User: The target is ARAD1C25916p from Saccharomycetales, possibly just one domain of it: MTNDLQYQFSVTVPFETSRQANIALKSLDPDPELKPDQLNKVLSVKGNDLCATFSAVTDRTLRVGVNSFFDNLNLVVECMDQLDTVRG

The starting nanobody is: QVQLQESGGGLVQPGGSLRLSCAASGRTFRLYLVSWFRQAPGKEREFVAVAGLRLEATYYADSVQGRFTVSRDDAKNTVYLQMNSLKPEDTAVYYCAIGLNLDYDGPGAYWGQGTQVTVSA

Predicted complex (target, then binder):
């Protein structure tokens, strides 16, 4: 089972505060994935960093999952930047 | 409105090393991903490696794993591809691309002009 998820990608996204990192975690923490034997995603916060690890059966499946994550991450970060500007 | 400039290509013997640079200028985002691709004559363009421009992310194609390493210099908005143990099959034009995800054919992605790497005796 674990040998079938041989394609891995990790990313560490720094934020200015742990509050921002945890907001991002809560916004990006997925519903349980329906195909865990094809794609596994683990999100966590360490200090001010959002950490994401992806494991997938194929390179294509990995890229699809990573693309979805970054699309959502970019939306979340844009919202945070706008809120910080308003509070500013 | 990002411009990319690759550099560092050249002619090298098998077993040798080269370091490519991809310098980004213009409007950049902290979440940008920079990927290296290569295209040999008569072949389709293939993915080589990715690094975050200002974030920690790396991933390598199977064919280069253990031989190539990506790194970055945040102050210069530059990503590097260190190529070691080069083989003739690494001969190609190397391109960098930048975008907010790994789909560099989509909107918001930009490509460099390419740099030639030739590995031959």
């Amino acid at each position: 089972m674990t040998n079938d998820l041989q394609y891995q990608f990790s990313v560490t996204v720094p934020f200015e505060t742990s509050r921002q990192a945890n907001i991002a975690l809560k916004s990006l923490d997925p519903d349980p994935e329906l195909k865990p034997d094809q794609l596994n995603k683990v999100l966590s916060v360490k200090g001010n960093d959002l950490c994401a690890t992806f494991s997938a059966v194929t390179d294509r499946t990995l890229r699809v999952g990573v693309n979805s994550f970054f699309d959502n991450l970019n939306l979340v970060v844009e919202c945070m930047d706008q809120l910080d500007t308003v509070r500013g | 409105q990002v411009q990319l400039q690759e550099s560092g290509g050249g002619l090298v013997q098998p077993g040798g090393s080269l370091r490519l640079s991809c310098a980004a200028s213009g409007r950049t985002f902290r979440l940008y991903l920079v990927s290296w691709f290569r295209q040999a004559p008569g072949k389709e363009r293939e993915f080589v490696a990715v690094a975050g421009l200002r974030l920690e992310a790396t991933y390598y194609a199977d064919s280069v794993q253990g031989r190539f390493t990506v790194s970055r210099d945040d102050a210069k908005n530059t990503v590097y591809l260190q190529m070691n143990s080069l083989k003739p099959e690494d001969t190609a034009v190397y391109y960098c691309a930048i975008g907010l995800n790994l789909d560099y054919d989509g909107p918001g992605a930009y490509w460099g002009q390419g740099t030639q790497v030739t590995v031959s005796a």

Where do they meet?

Advisor: Every structure and binding outcome here is a computer model's estimate, not a measurement. Numbering runs sequentially along each chain, not by an antibody scheme.

The site combines a target strand, roughly Y7 to P14, with a helical face from D59 to D81. The binder's CDR2 follows the strand, while CDR1 and CDR3 meet the helical face. Each step applies swaps to the incumbent, the best design so far.

User: Does the variant with A to S at position 57 and Y to F at position 59 bind less well than the incumbent?

Advisor: Yes, it is predicted to bind far less well. Binder A57 lies against target F9 and V11, while binder Y59 rests on target Q8, F9 and L62 and hydrogen-bonds to D59. Serine adds polarity beside greasy residues, and phenylalanine lacks tyrosine's hydroxyl. Either could hurt, but the variant has no reliable placement.

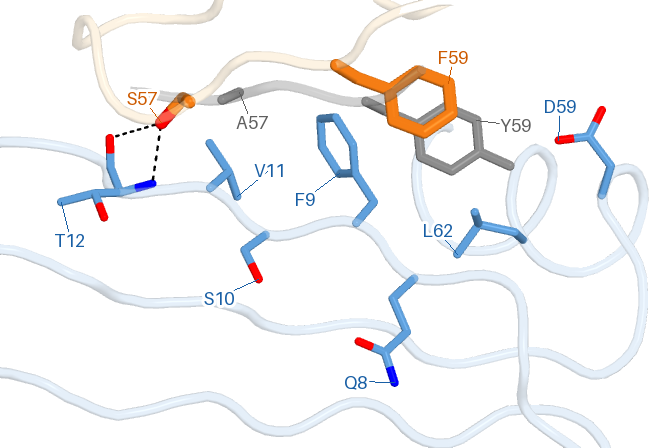
Positions 57 (A to S) and 59 (Y to F) near target F9, V11 and D59, with old side chains gray, new ones orange and target residues blue. These views use one predicted model apiece and draw its polar contacts as dashes; some don't hold up in repeat predictions, and the text doesn't count them.

User: Verdict on L to N at position 31 with L to M at position 33?

Advisor: Strongly detrimental, by prediction. Binder N31 hydrogen-bonds to target N74 but gives up leucine's packing against L73, N74 and V77. Binder M33 keeps the contact with target F70. The pose shifts, and binder L100 stops packing against N74. The new bond probably cannot repay the lost nonpolar contact.

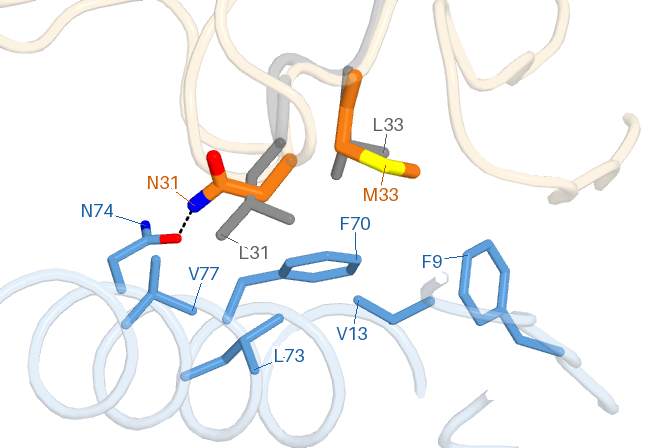
Positions 31 (L to N) and 33 (L to M) near target F70, L73, N74 and V77.

User: What happens to binding with A to P at position 57 and L to G at position 100?

Advisor: It probably deteriorates sharply, and no trustworthy pose emerges. Proline restricts the binder's backbone beside the target strand, while glycine removes the side chain that lies against target N74. Either could be responsible.

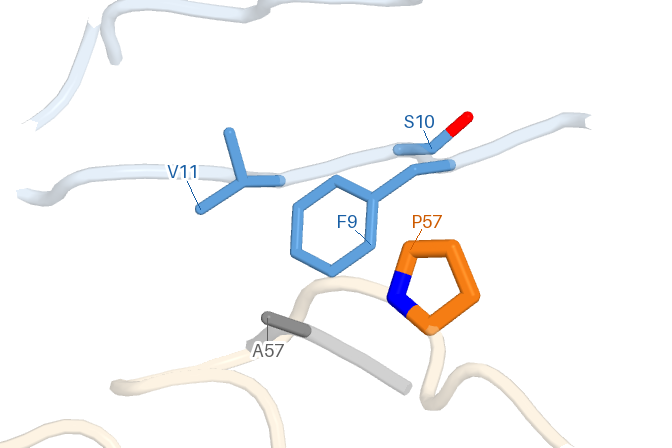
A to P at position 57, overlaid on the earlier pose near target F9, S10 and V11.

User: Gain, loss or no change from A to L at position 57 and D to S at position 103?

Advisor: A large predicted loss, with the docking left uncertain. Binder D103 only grazes target N67, whereas A57 sits against F9 and V11. Leucine may crowd that spot, though aspartate could also help shape CDR3.

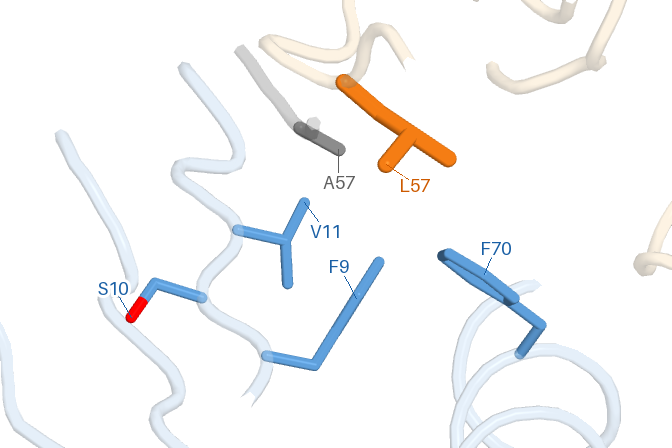
A to L at position 57 near target F9, V11 and F70.

User: What would you expect E to I at position 56 and L to N at position 102 to do to binding strength?

Advisor: Probably weaken it greatly. Binder E56 bonds backbone to backbone with target T12, which isoleucine could also do. Binder L102 covers target V66 and hydrogen-bonds through its backbone to N67. Polar asparagine suits V66 poorly, making it the likelier culprit, but there is no dependable pose to check.

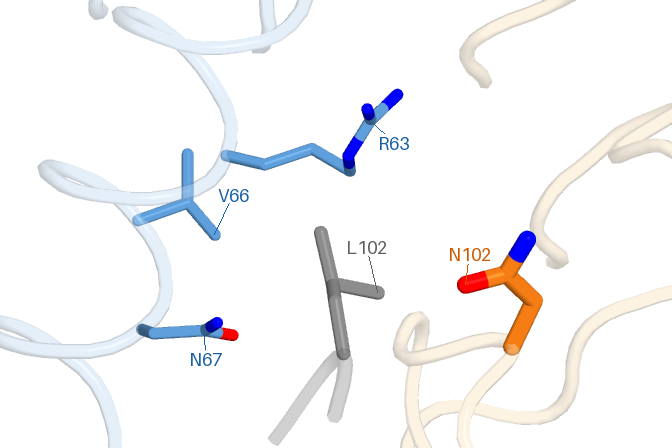
L to N at position 102, overlaid on the earlier pose near target R63, V66 and N67.

User: Predict the consequence of L to S at position 55 and T to S at position 58 for target engagement.

Advisor: Probably much weaker engagement. Binder L55 brushes target V11, T12, P14 and F70, but serine holds no lasting contact. Position 58 stays lightly against target F9 and S10. Binder V50 gains packing with F9, while L31 and L100 lose theirs with N74. Trimming CDR2 may disturb how the whole binder sits.

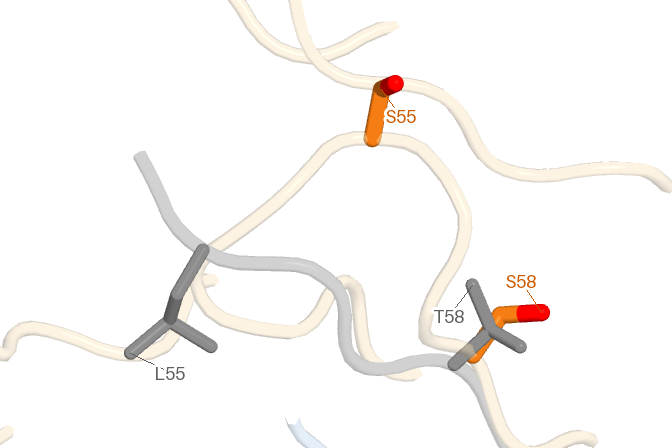
Positions 55 (L to S) and 58 (T to S), with the old binder overlaid on the new pose and no target residue close enough to draw.

User: With L to N at position 33 and Y to R at position 59, is binding poorer than the incumbent's?

Advisor: Yes, far poorer in the prediction, which cannot place the binder convincingly. Asparagine replaces a greasy partner for target F70. Arginine might pair with target D59, but lacks the ring that rests on F9 and L62.

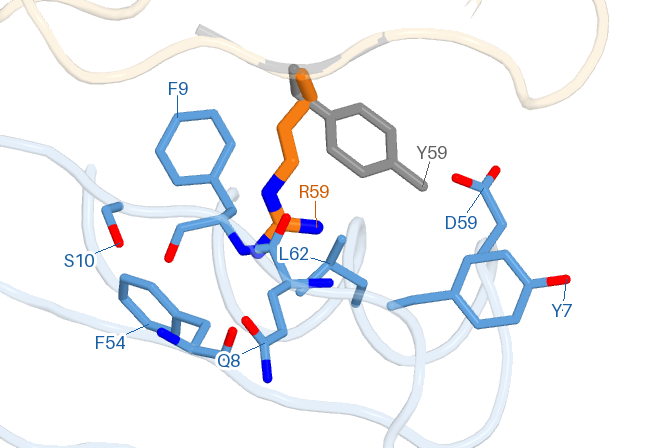
Y to R at position 59, overlaid on the earlier pose near target F9, D59 and L62.

User: Your verdict on L to V at position 33 and L to R at position 55?

Advisor: Predicted to be very detrimental, with no settled pose. Valine may be too short to reach target F70, and arginine brings a charge toward the nonpolar patch around V11 and F70.

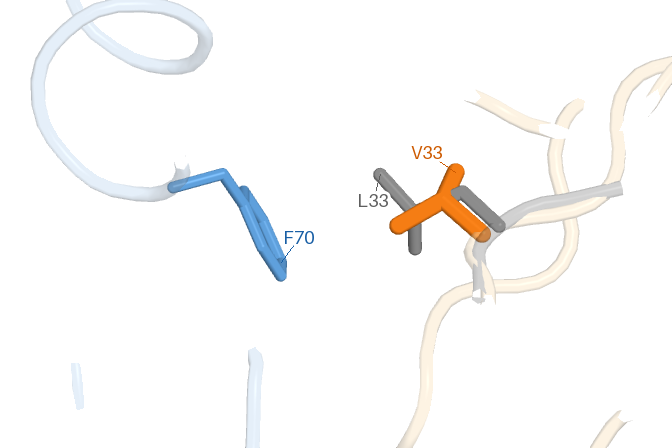
L to V at position 33, overlaid on the earlier pose beside target F70.

User: How does binding respond to Y to R at position 59 with D to S at position 103?

Advisor: It probably deteriorates badly. The binder docks differently: R59 forms a salt bridge with target D49, away from the tyrosine's site, and S103 trades a faint touch on target N67 for a backbone bond with S10. New bonds in another pose need not mean a better fit.

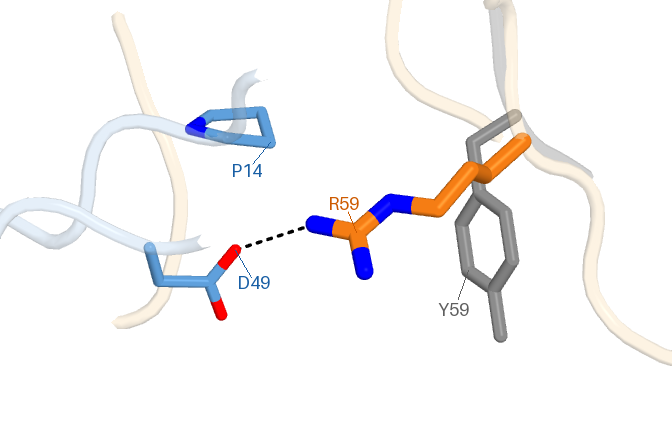
Y to R at position 59 near target P14 and D49, with the old binder overlaid on the new pose.

User: Is T to L at position 58 with Y to K at position 59 a gain, a loss or neither?

Advisor: A heavy computed loss, without a credible pose. Lysine, like arginine, offers target D59 a positive charge but gives F9 no ring. Replacing binder T58, which skims target F9 and S10, may contribute too.

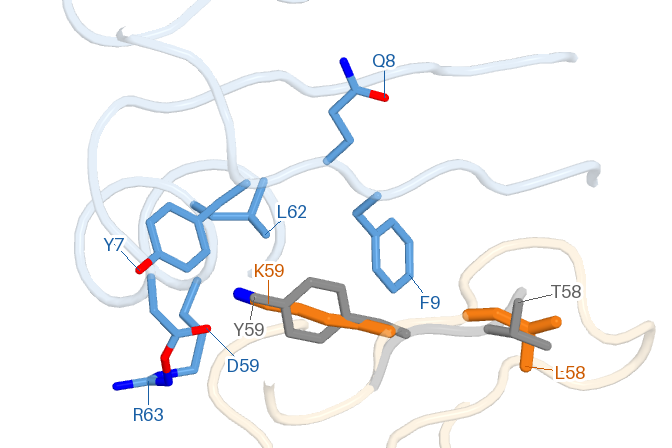
Positions 58 (T to L) and 59 (Y to K), overlaid on the earlier pose near target F9, D59 and L62.

User: What should R to Q at position 30 and Y to Q at position 59 do to binding strength?

Advisor: Probably weaken it severely. Binder position 30 moves its light touch from target V77 to N74, and Q59 merely grazes target R63. The pose slides, costing binder L31 its packing with N74 and A57 its packing with V11. The tyrosine may be what holds the binder in register.

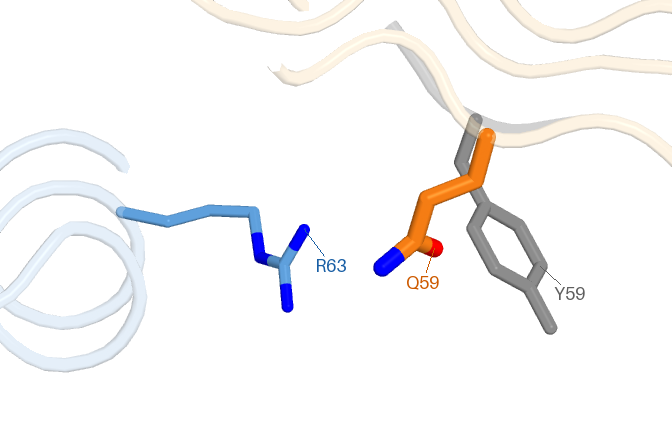
Y to Q at position 59 near target R63, with the old binder overlaid on the new pose.

User: Predict engagement with Y to A at position 59 and L to E at position 102.

Advisor: Probably far weaker. The binder adopts another pose, with A59 just reaching target L83 and E102 just reaching S68. Both swaps remove nonpolar cover, from target F9 and L62 in one case and V66 in the other.

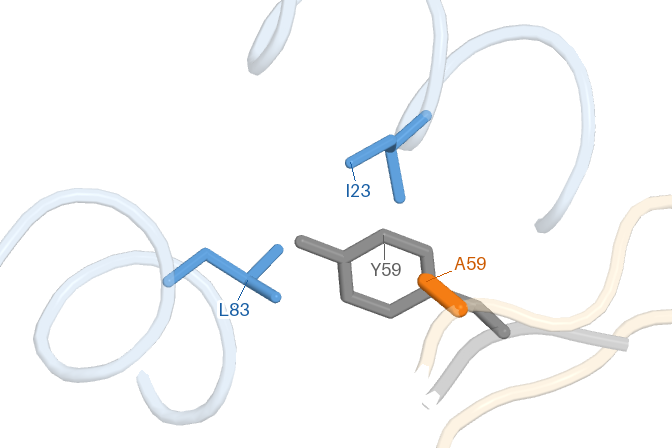
Y to A at position 59 near target I23 and L83, with the old binder overlaid on the new pose.

User: Does the variant with A to I at position 57 and Y to M at position 59 bind less well?

Advisor: Yes, much less well, according to the model. Binder I57 still meets target F9 and V11, and L55 gains packing with V11 and V13. But M59 retains only F9, losing Q8, L62 and the hydrogen bond to target D59. Greasiness alone seems unable to replace tyrosine.

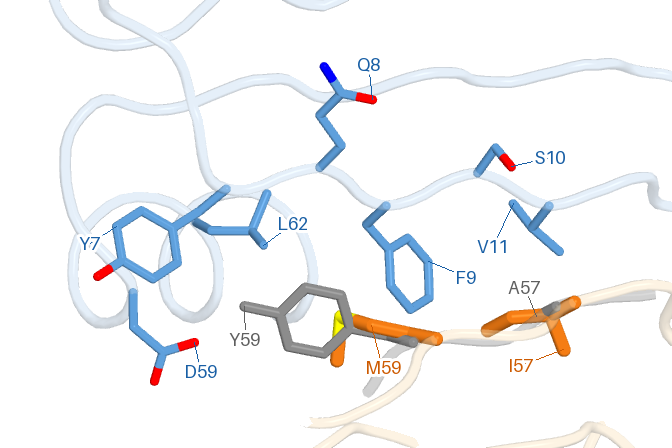
Positions 57 (A to I) and 59 (Y to M) near target F9, V11, D59 and L62.

User: Verdict on L to T at position 31 and E to M at position 56?

Advisor: Predicted to be beneficial, so this becomes the incumbent. Binder T31 hydrogen-bonds to target N74 and, unlike the earlier asparagine, stays against L73 and V77. Its hydroxyl and methyl plausibly suit this mixed surface. Binder M56 keeps the backbone bond to target T12, R30 settles against V77, and L55 against V11 and V13. Neither swap can take sole credit.

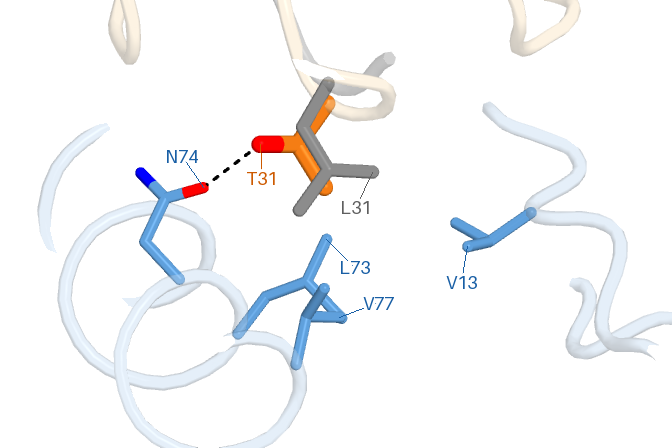
L to T at position 31 near target L73, N74 and V77.

User: What happens to binding with L to Q at position 102 and D to E at position 103?

Advisor: It probably falls steeply, and the placement becomes unreliable. Glutamine is another polar replacement for the leucine over target V66, though the longer acid near N67 may share the blame.

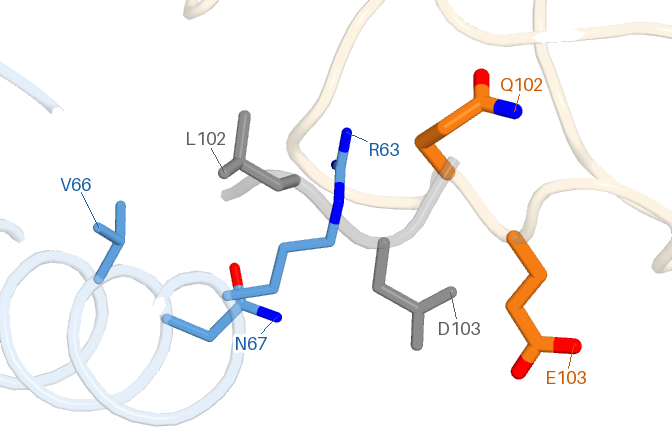
Positions 102 (L to Q) and 103 (D to E), overlaid on the earlier pose near target V66 and N67.

User: Gain, loss or no change from M to T at position 56 and L to R at position 100?

Advisor: A predicted gain, and both swaps carry forward. Binder T56 preserves the backbone bond to target T12. Binder R100 keeps leucine's packing and backbone bond with target N74 and adds another hydrogen bond to it, so a long side chain with a polar tip may suit this spot. Binder T31 gains contact with target F70, while A57 loses V11.

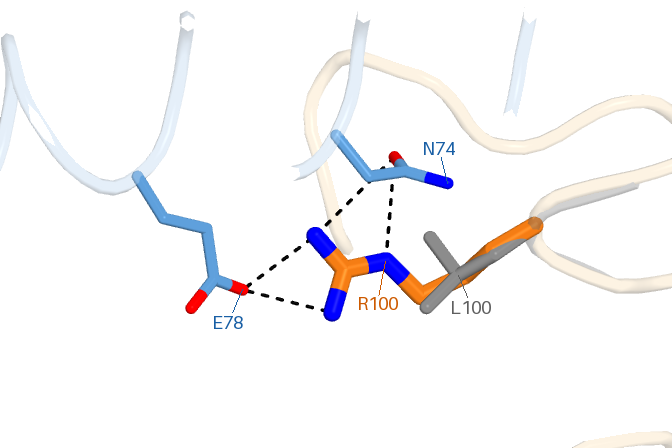
L to R at position 100 near target N74 and E78.

User: What would L to V at position 102 and D to E at position 103 do to binding strength?

Advisor: Probably weaken it. Binder V102 keeps target V66 and the backbone bond to N67, and adds R63. Binder E103 now lies against N67 and hydrogen-bonds to it. Elsewhere, binder T31 loses target F70 and framework F47 loses R63, which may outweigh the local gains. The drop is milder than with glutamine at 102, consistent with a nonpolar preference.

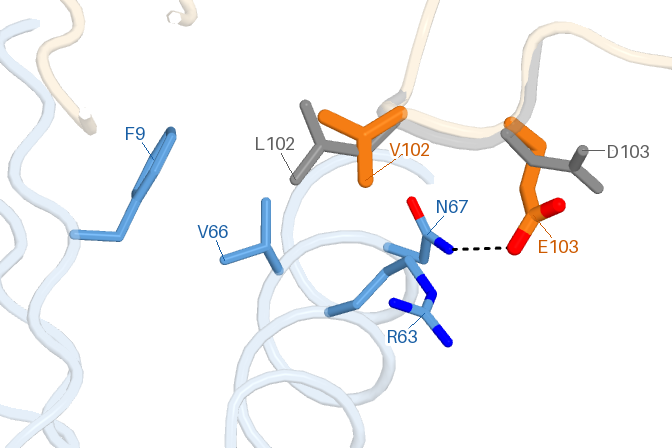
Positions 102 (L to V) and 103 (D to E) near target R63, V66 and N67.

User: Predict engagement with T to E at position 56 and N to G at position 101.

Advisor: Probably much weaker. Binder N101 lies against target N67 and hydrogen-bonds to D71, whereas glycine only skims N67 and F70. Binder E56 loses the bond to target T12. Binder L102 gains target R63, but T31 and L55 lose F70, and V50 loses F9. Since glutamate makes the T12 bond in the starting design, glycine is the likelier cause.

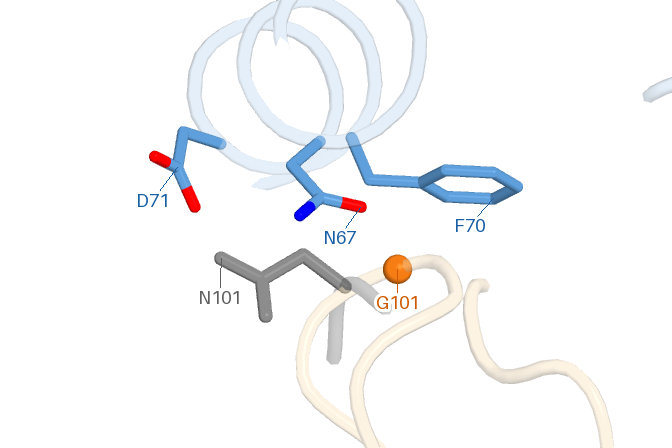
N to G at position 101 near target N67, F70 and D71.

User: Which design comes out best?

Advisor: The one carrying T31, T56 and R100, predicted to bind far better than the start, with a confidently modelled interface: QVQLQESGGGLVQPGGSLRLSCAASGRTFRTYLVSWFRQAPGKEREFVAVAGLRLTATYYADSVQGRFTVSRDDAKNTVYLQMNSLKPEDTAVYYCAIGRNLDYDGPGAYWGQGTQVTVSA

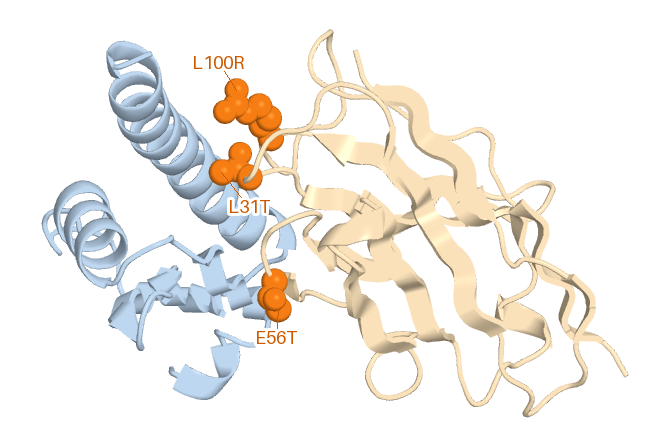
The final complex, with the target pale blue, the binder pale orange and side chains that differ from the start as orange spheres.

User: What does this target want from a binder?

Advisor: Along the strand, the predictions favor backbone bonds from binder positions 56 and 58 to target T12 and S10, leucine at 55 against V11, V13 and F70, and alanine at 57. Tyrosine at 59 covers target Q8, F9 and L62 while bonding to D59.

On the helical face, they favor binder leucines at 33 and 102 for target F70 and V66, and asparagine at 101 for D71. Target N74 suits side chains that both pack and hydrogen-bond, here binder T31 and R100. Binder R30 forms a salt bridge with target D81.

Because swaps come in pairs, single-residue preferences remain inferences. Still, the predictions argue against replacing binder Y59 or A57, putting polar residues at 55 or 102, using glycine at 100 or 101, and trading nonpolar packing for an isolated hydrogen bond.